The site on this target posed a mixed chemical problem: a binder had to cover hydrophobic side chains while also accommodating adjacent arginines, whose charges are costly to bury without a partner. The target was a BPTI/Kunitz inhibitor domain-containing protein from Lucilia cuprina, possibly a single domain of it, and the binder was a nanobody of 123 residues.

Target sequence: MKVIHIISLIVVLFATYSSGQRCLGGPVTSVCAGDPNIGQTGANCVARILWFYNTAIRQCRRMLYLGCGGNDNRWCSYIDCKLGCRRGRL

Starting nanobody: QVQLVETGGGLVQAGGSLRLSCAASGSTSFITNMGWFRQAPGKEREFVATITVSSGKTYYADSVKGRFTISRDNGKNMVYLQMHSLKPEDTAIYYCAALVDNPDDPDNDGLYWGQGTQVTVSS

In silico complex, binder last:
């Protein structure tokens, strides 16, 4: 019983720690395709600057992400987007 | 590179109305969004409303939908926040924000902020 509670606390801490490594508002997996979508507002939706890959100009650009929804063309940083979509910068 | 100046803040009674204005100057050709955030004492700055320059599409925080209206002057870099049915919970410093995205000058891209204007709603 006590060991199970400790394991449950450790799992919750690891889950929240793993989620925090991406960024608030970032997707689980980012992609280099699709039109940018700034998402939706709502409770617990925190607006912030994220990046998207603009396929037409092959560049990473900023958007004001509203905190919820949208699509997976969302990147937590310029560097992550640039490295993840490097074939698009010619 | 972009300067933002808010006006229109003040003291108003609950149920009242107020109109905030924000003028953008400087390198304004690459502003993609304009909008408003607010910060109450002891709280983090929170999103209020934005308007996308290219489409005119507007977005609102749930707490202000139906009470606040964001608008922009055509051809001018002015954005307004018309506030109706004000509540004491709306008391905050309101910040104008502009998102700049210039493909030819990415080092100066980003979110620019005004100095803020105080809105106080008394019960």
């Amino acid at each position: 019983m006590k060991v199970i509670h400790i394991i449950s606390l450790i799992v919750v801490l690891f889950a929240t720690y793993s989620s925090g490594q991406r960024c608030l508002g970032g997707p689980v997996t980012s992609v280099c395709a699709g039109d940018p979508n700034i998402g939706q507002t709502g409770a617990n939706c925190v607006a912030r600057i994220l990046w998207f890959y603009n396929t037409a100009i092959r560049q990473c650009r900023r958007m004001l992400y509203l905190g919820c929804g949208g699509n997976d063309n969302r990147w937590c940083s310029y560097i992550d987007c640039k490295l993840g979509c490097r074939r698009g910068r010619l | 590179q972009v300067q933002l100046v808010e006006t229109g803040g003040g003291l108003v009674q609950a149920g009242g109305s107020l109109r905030l204005s924000c003028a953008a100057s400087g390198s304004t050709s690459f502003i993609t969004n304009m909008g408003w955030f607010r910060q109450a004492p002891g709280k983090e700055r929170e999103f209020v409303a934005t308007i996308t320059v290219s489409s005119g599409k507007t977005y609102y925080a749930d707490s202000v939908k139906g009470r606040f209206t964001i608008s922009r002057d055509n051809g001018k870099n002015m954005v307004y926040l018309q506030m109706h049915s004000l509540k004491p919970e709306d008391t905050a410093i309101y910040y104008c924000a502009a998102l700049v995205d210039n493909p030819d000058d990415p080092d100066n891209d980003g979110l620019y902020w005004g100095q803020g204007t105080q809105v106080t709603v008394s019960s």

Residues were numbered sequentially along each chain, not by an antibody scheme. All structures and outcomes were computed predictions, not laboratory measurements. Each mutant was built from, and compared with, the best design so far, termed the incumbent.

## Mutant 1: position 109

The first edit was D to E at position 109 in CDR3, where the aspartate formed a salt bridge with target R62. The variant looked like neither a better nor a worse binder than the incumbent in the prediction and was not kept. E109 preserved the bridge, suggesting that a longer acid could serve equally well.

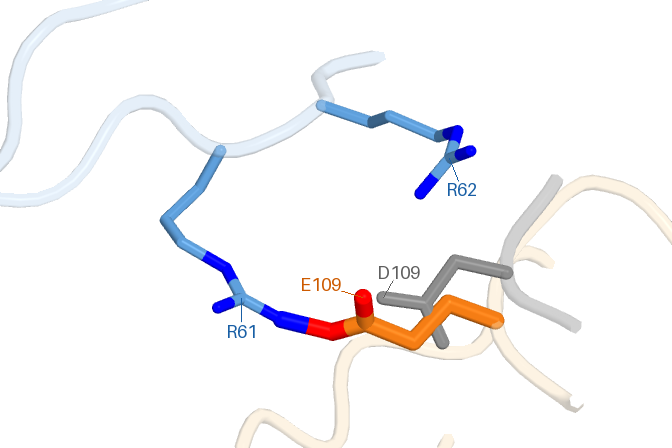
D to E at position 109 near target R61 and R62, with the old side chain gray, the new one orange and target residues blue. These views use one predicted model apiece and draw its polar contacts as dashes; some don't hold up in repeat predictions, and the text doesn't count them.

## Mutant 2: position 101

The edit was D to T at position 101 in CDR3, where the aspartate formed a salt bridge with target R61. The binder bearing it was predicted to underperform the incumbent by a wide margin. No reliable pose emerged. Threonine is uncharged, so loss of the ion pair was a likely cause.

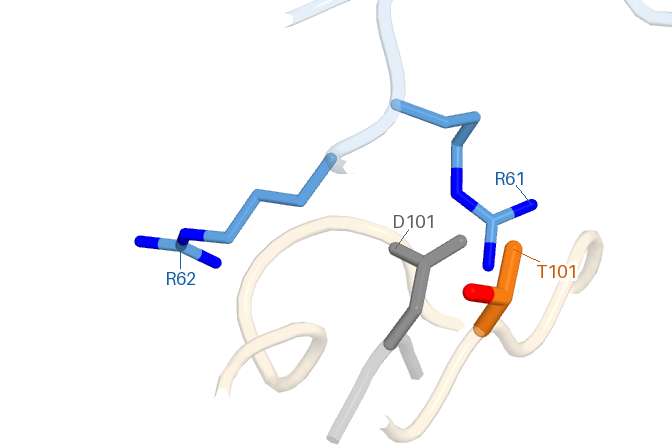
D to T at position 101, with target R61 and R62.

## Mutant 3: positions 50 and 99

This mutant combined T to R at position 50 in CDR2 with L to R at position 99 in CDR3. T50 had rested against target L64, and L99 against target I49, R62, M63 and L64. The variant lost much of its predicted affinity and could not be placed with confidence. Positive charges probably suited neither the hydrophobic patch nor the nearby arginines, although the edits were not separated.

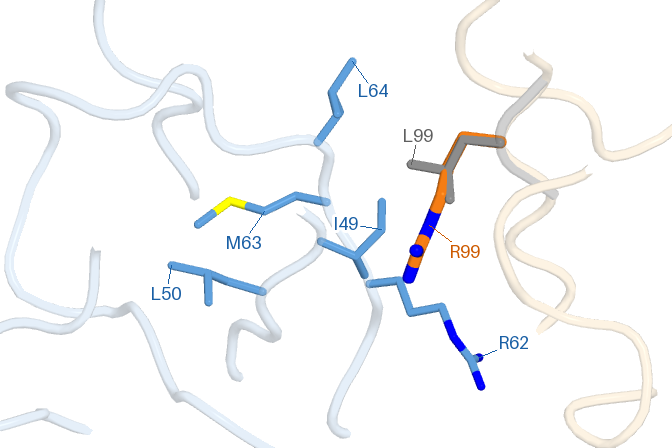
L to R at position 99, laid onto the earlier design's pose, with target I49, L50, R62, M63 and L64.

## Mutant 4: position 101

The edit was D to H at position 101, again replacing the partner of target R61. The modelled variant looked like a worse binder than the incumbent, and its pose was uncertain. Histidine, like threonine, supplied no negative charge, which supported the inference that the acid mattered.

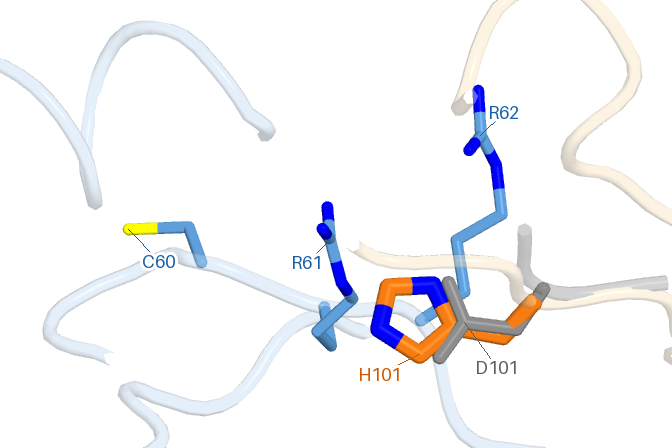
D to H at position 101, laid onto the earlier design's pose, with target C60, R61 and R62.

## Mutant 5: positions 99 and 103

Two CDR3 edits were paired: L to M at position 99 and P to L at position 103. L99 had covered the patch around target M63, and P103 had lain against target R61. The binder bearing both underperformed the incumbent in the prediction and had no dependable pose. Both side chains remained hydrophobic, so altered shape or the loss of proline's rigidity may have been responsible.

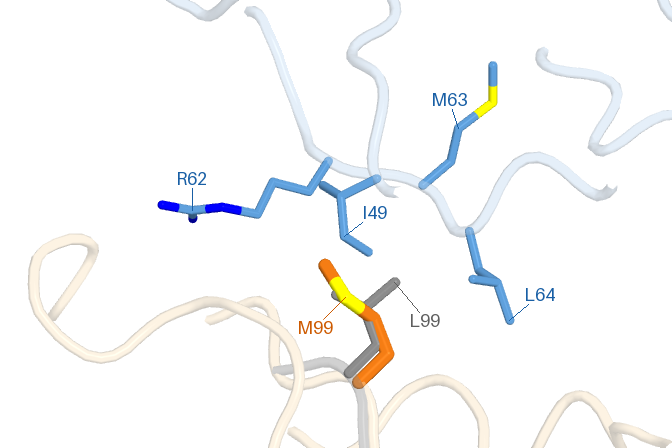
L to M at position 99, with target I49, R62, M63 and L64.

## Mutant 6: position 104

The edit was D to E at position 104, a CDR3 residue without a stable target contact. The variant kept its predicted affinity and was not adopted. E104 also stayed clear of the target, consistent with little effect from a conservative edit outside the interface.

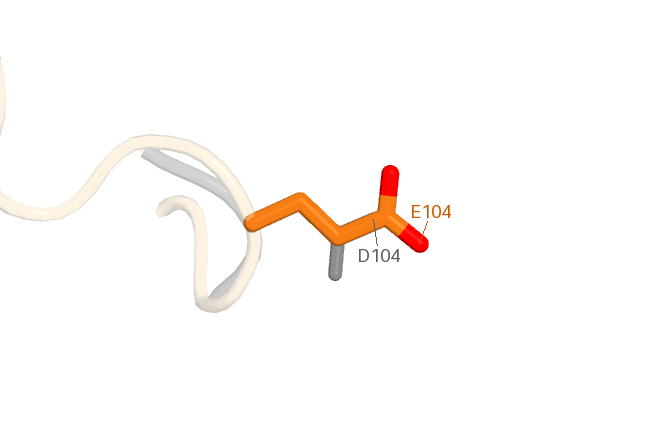
D to E at position 104, with no target residue close enough to be drawn.

## Mutant 7: position 111

The edit was L to D at position 111 in CDR3, where the leucine lay against target I49. In the prediction, the variant looked like a far worse binder than the incumbent, and no trustworthy pose was obtained. The aspartate probably removed hydrophobic contact and put a charge beside a nonpolar surface.

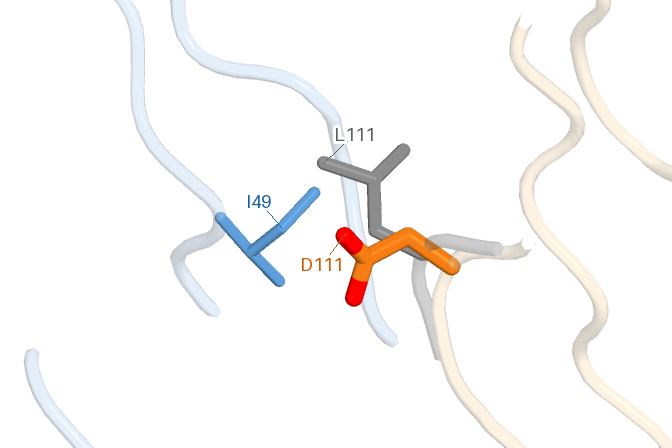
L to D at position 111, with target I49.

## Mutant 8: position 50

The edit was T to W at position 50, where the threonine touched target L64. The binder bearing it was predicted to outperform the incumbent and replaced it. W50 kept the L64 contact and reached target I38, although binder L99 lost touch with target I49. The broad indole ring probably covered this hydrophobic surface more fully.

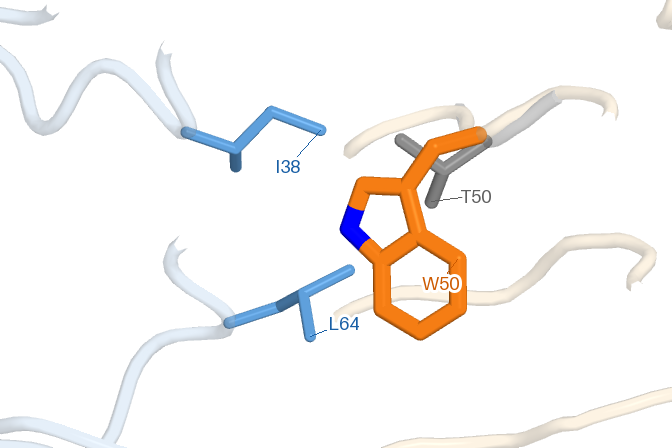
T to W at position 50, with target I38 and L64 and the old binder laid onto the new pose.

## Mutant 9: positions 99 and 100

This mutant combined L to Q at position 99 with V to Y at position 100, both in CDR3. L99 had contacted target R62 and M63, while V100 only grazed R62. The variant suffered a large loss of predicted affinity, and its placement was unresolved. A polar amide on a hydrophobic patch, the bulk of tyrosine, or both could have accounted for this.

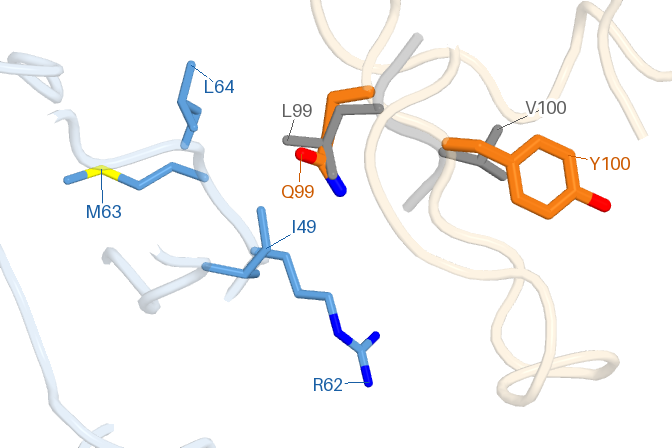
L to Q at position 99 and V to Y at position 100, with target I49, R62, M63 and L64.

## Mutant 10: position 102

The edit was N to M at position 102 in CDR3, where the asparagine made marginal contact with target R61. The modelled variant looked no better or worse a binder than the incumbent and was set aside. M102 remained peripheral. Contacts shifted elsewhere, including a new salt bridge from binder D109 to target R61, without evident net benefit.

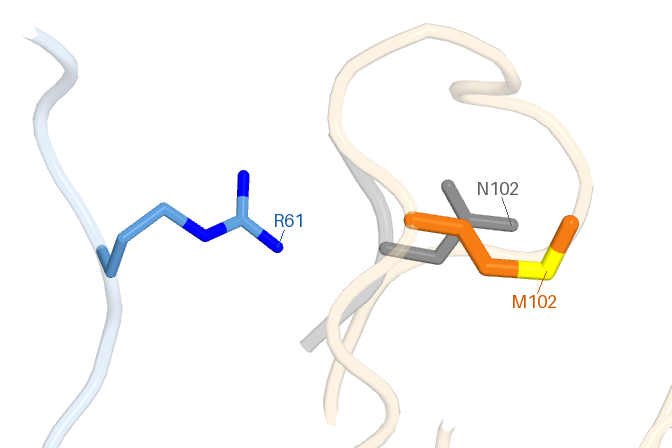
N to M at position 102, with target R61.

## Mutant 11: positions 102 and 108

The CDR3 edits were N to D at position 102 and N to W at position 108. N102 had brushed target R61, and N108 had no persistent contact. The binder bearing both outperformed the incumbent in the prediction and was carried forward. Each new residue formed a backbone hydrogen bond with target R62. Binder L99 regained target I49, and framework residues F37 and F47 picked up target A47 and L64, respectively. The pair may have settled the loop around R62, but neither edit could be credited alone.

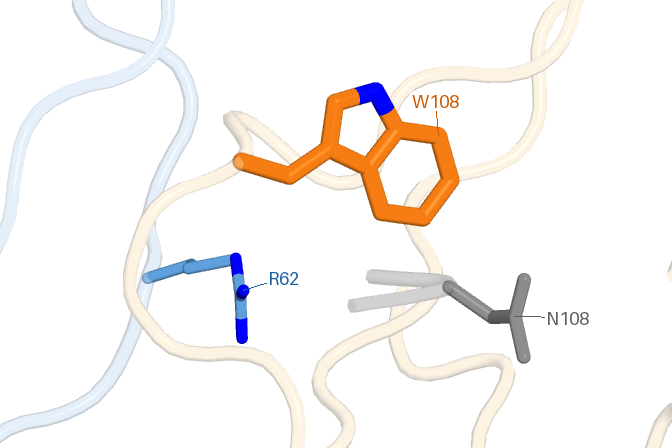
N to W at position 108, with target R62 and the old binder laid onto the new pose.

## Mutant 12: position 59

The edit was Y to L at position 59 in CDR2, where the tyrosine rested on target I38. The variant lost predicted affinity. L59 touched both I38 and target L66, but binder F37, L99 and D101 lost contacts with target A47, M63 and the R62 backbone, respectively. The aromatic ring may have helped to seat the wider interface.

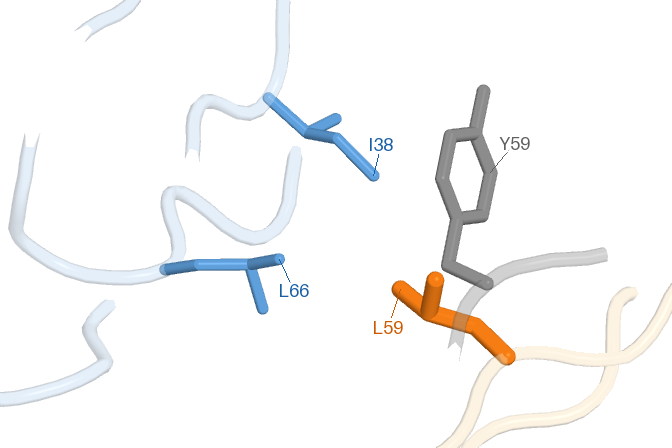
Y to L at position 59, with target I38 and L66.

## Mutant 13: positions 108 and 110

This mutant paired W to R at position 108 with G to D at position 110, both in CDR3. W108 had made a backbone hydrogen bond with target R62, which G110 scarcely touched. The variant looked about as good a binder as the incumbent in the prediction and was not retained. R108 kept the bond, and D110 contacted target I49 and formed a salt bridge with R62. Binder P106 gained a backbone hydrogen bond to R62 while D102 and D105 lost theirs, so gains and losses may have cancelled.

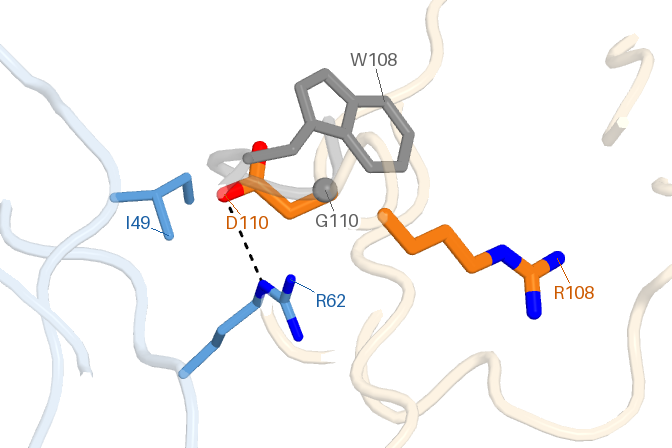
W to R at position 108 and G to D at position 110, with target I49 and R62.

## Mutant 14: position 106

The edit was P to T at position 106 in CDR3, where the proline lay against Y78 in a target helix. The binder bearing it was predicted to outperform the incumbent and took its place. T106 contacted target W51 as well as Y78. In the framework, F47 reached target A47 and D62 formed a hydrogen bond with target T41. Releasing the proline constraint may have let the loop fit these aromatic residues more closely.

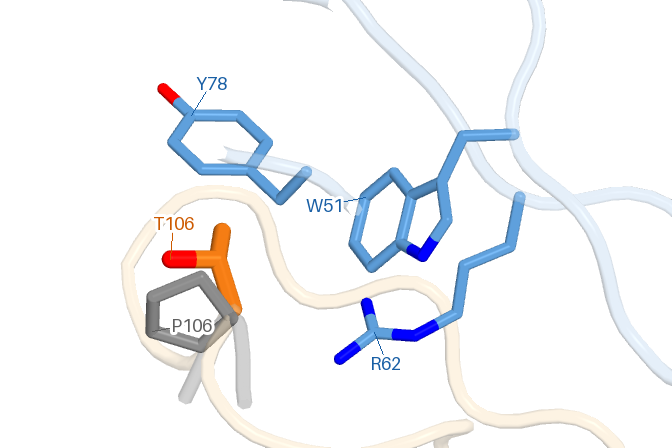
P to T at position 106, with target W51, R62 and Y78.

## Mutant 15: position 110

The edit was G to N at position 110, where the glycine lightly touched target R62. The variant lost computed affinity. N110 only skimmed target I49, and the contacts gained in mutant 14 disappeared. A side chain here may have disturbed the loop without the compensating salt bridge seen with aspartate.

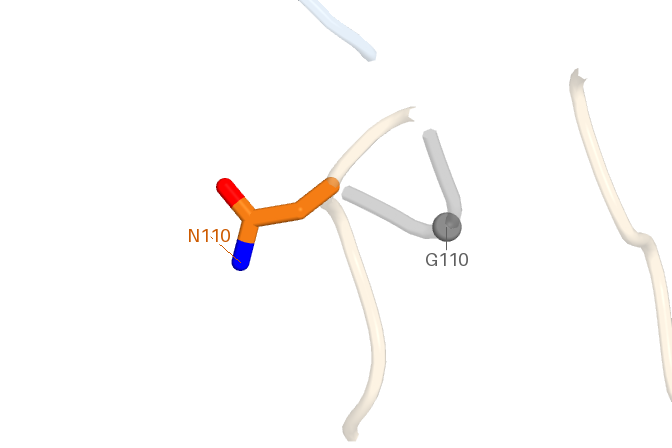
G to N at position 110, with the old binder laid onto the new pose and no target residue close enough to be drawn.

## Mutant 16: position 100

The edit was V to P at position 100, where the valine had little contact with target R62. The modelled variant looked like a worse binder than the incumbent. P100 was equally marginal. Binder F47 and W50 gained contact with target I38, but binder F47, D62 and D109 lost target A47, T41 and I49, respectively. The effect was probably indirect, through loop shape.

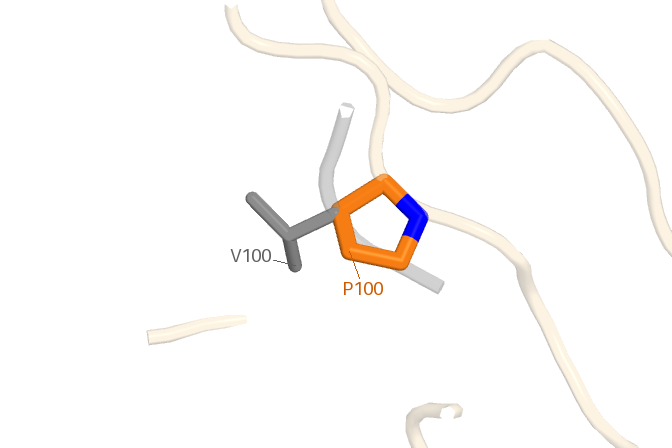
V to P at position 100, with no target residue close enough to be drawn.

## Final design and site preferences

Mutant 14 was the best design, carrying T to W at position 50, N to D at position 102, P to T at position 106 and N to W at position 108. It was predicted to bind far better than the starting nanobody, and its interface was modelled with confidence.

Final sequence: QVQLVETGGGLVQAGGSLRLSCAASGSTSFITNMGWFRQAPGKEREFVAWITVSSGKTYYADSVKGRFTISRDNGKNMVYLQMHSLKPEDTAIYYCAALVDDPDDTDWDGLYWGQGTQVTVSS

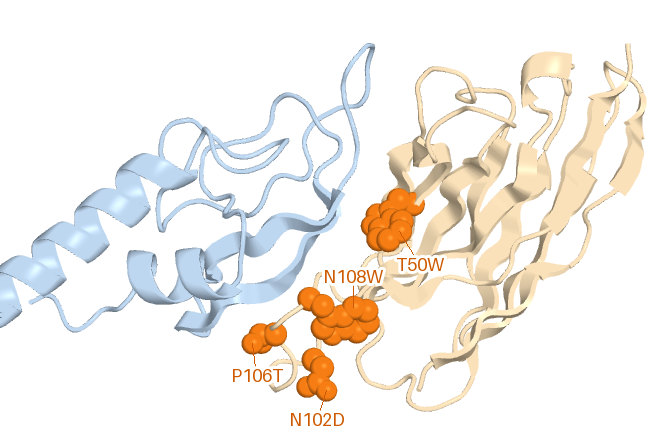
The final complex, with the target pale blue, the binder pale orange and side chains that differ from the start as orange spheres.

The predictions favored aromatic cover for the target's hydrophobic surface: binder W50 on L64, Y59 on I38, F37 on A47, and F47 across T41, A47, L64 and L66, although the two phenylalanines were never varied. They favored leucine at binder position 111, against target I49, and apparently at position 99, against I49, R62 and M63, though L99 was only replaced alongside other edits.

Beside the target's arginines, the predictions favored an acid at binder position 101, which paired with R61 initially and R62 finally. Binder D105, W108 and D109 added backbone hydrogen bonds with R62, while threonine at position 106 suited target W51 and Y78. Positions 102 and 104 appeared more tolerant. The predictions argued against removing the charge at position 101, placing charged or polar groups at the leucine positions, exchanging Y59 for leucine, and introducing proline at position 100 or asparagine at position 110.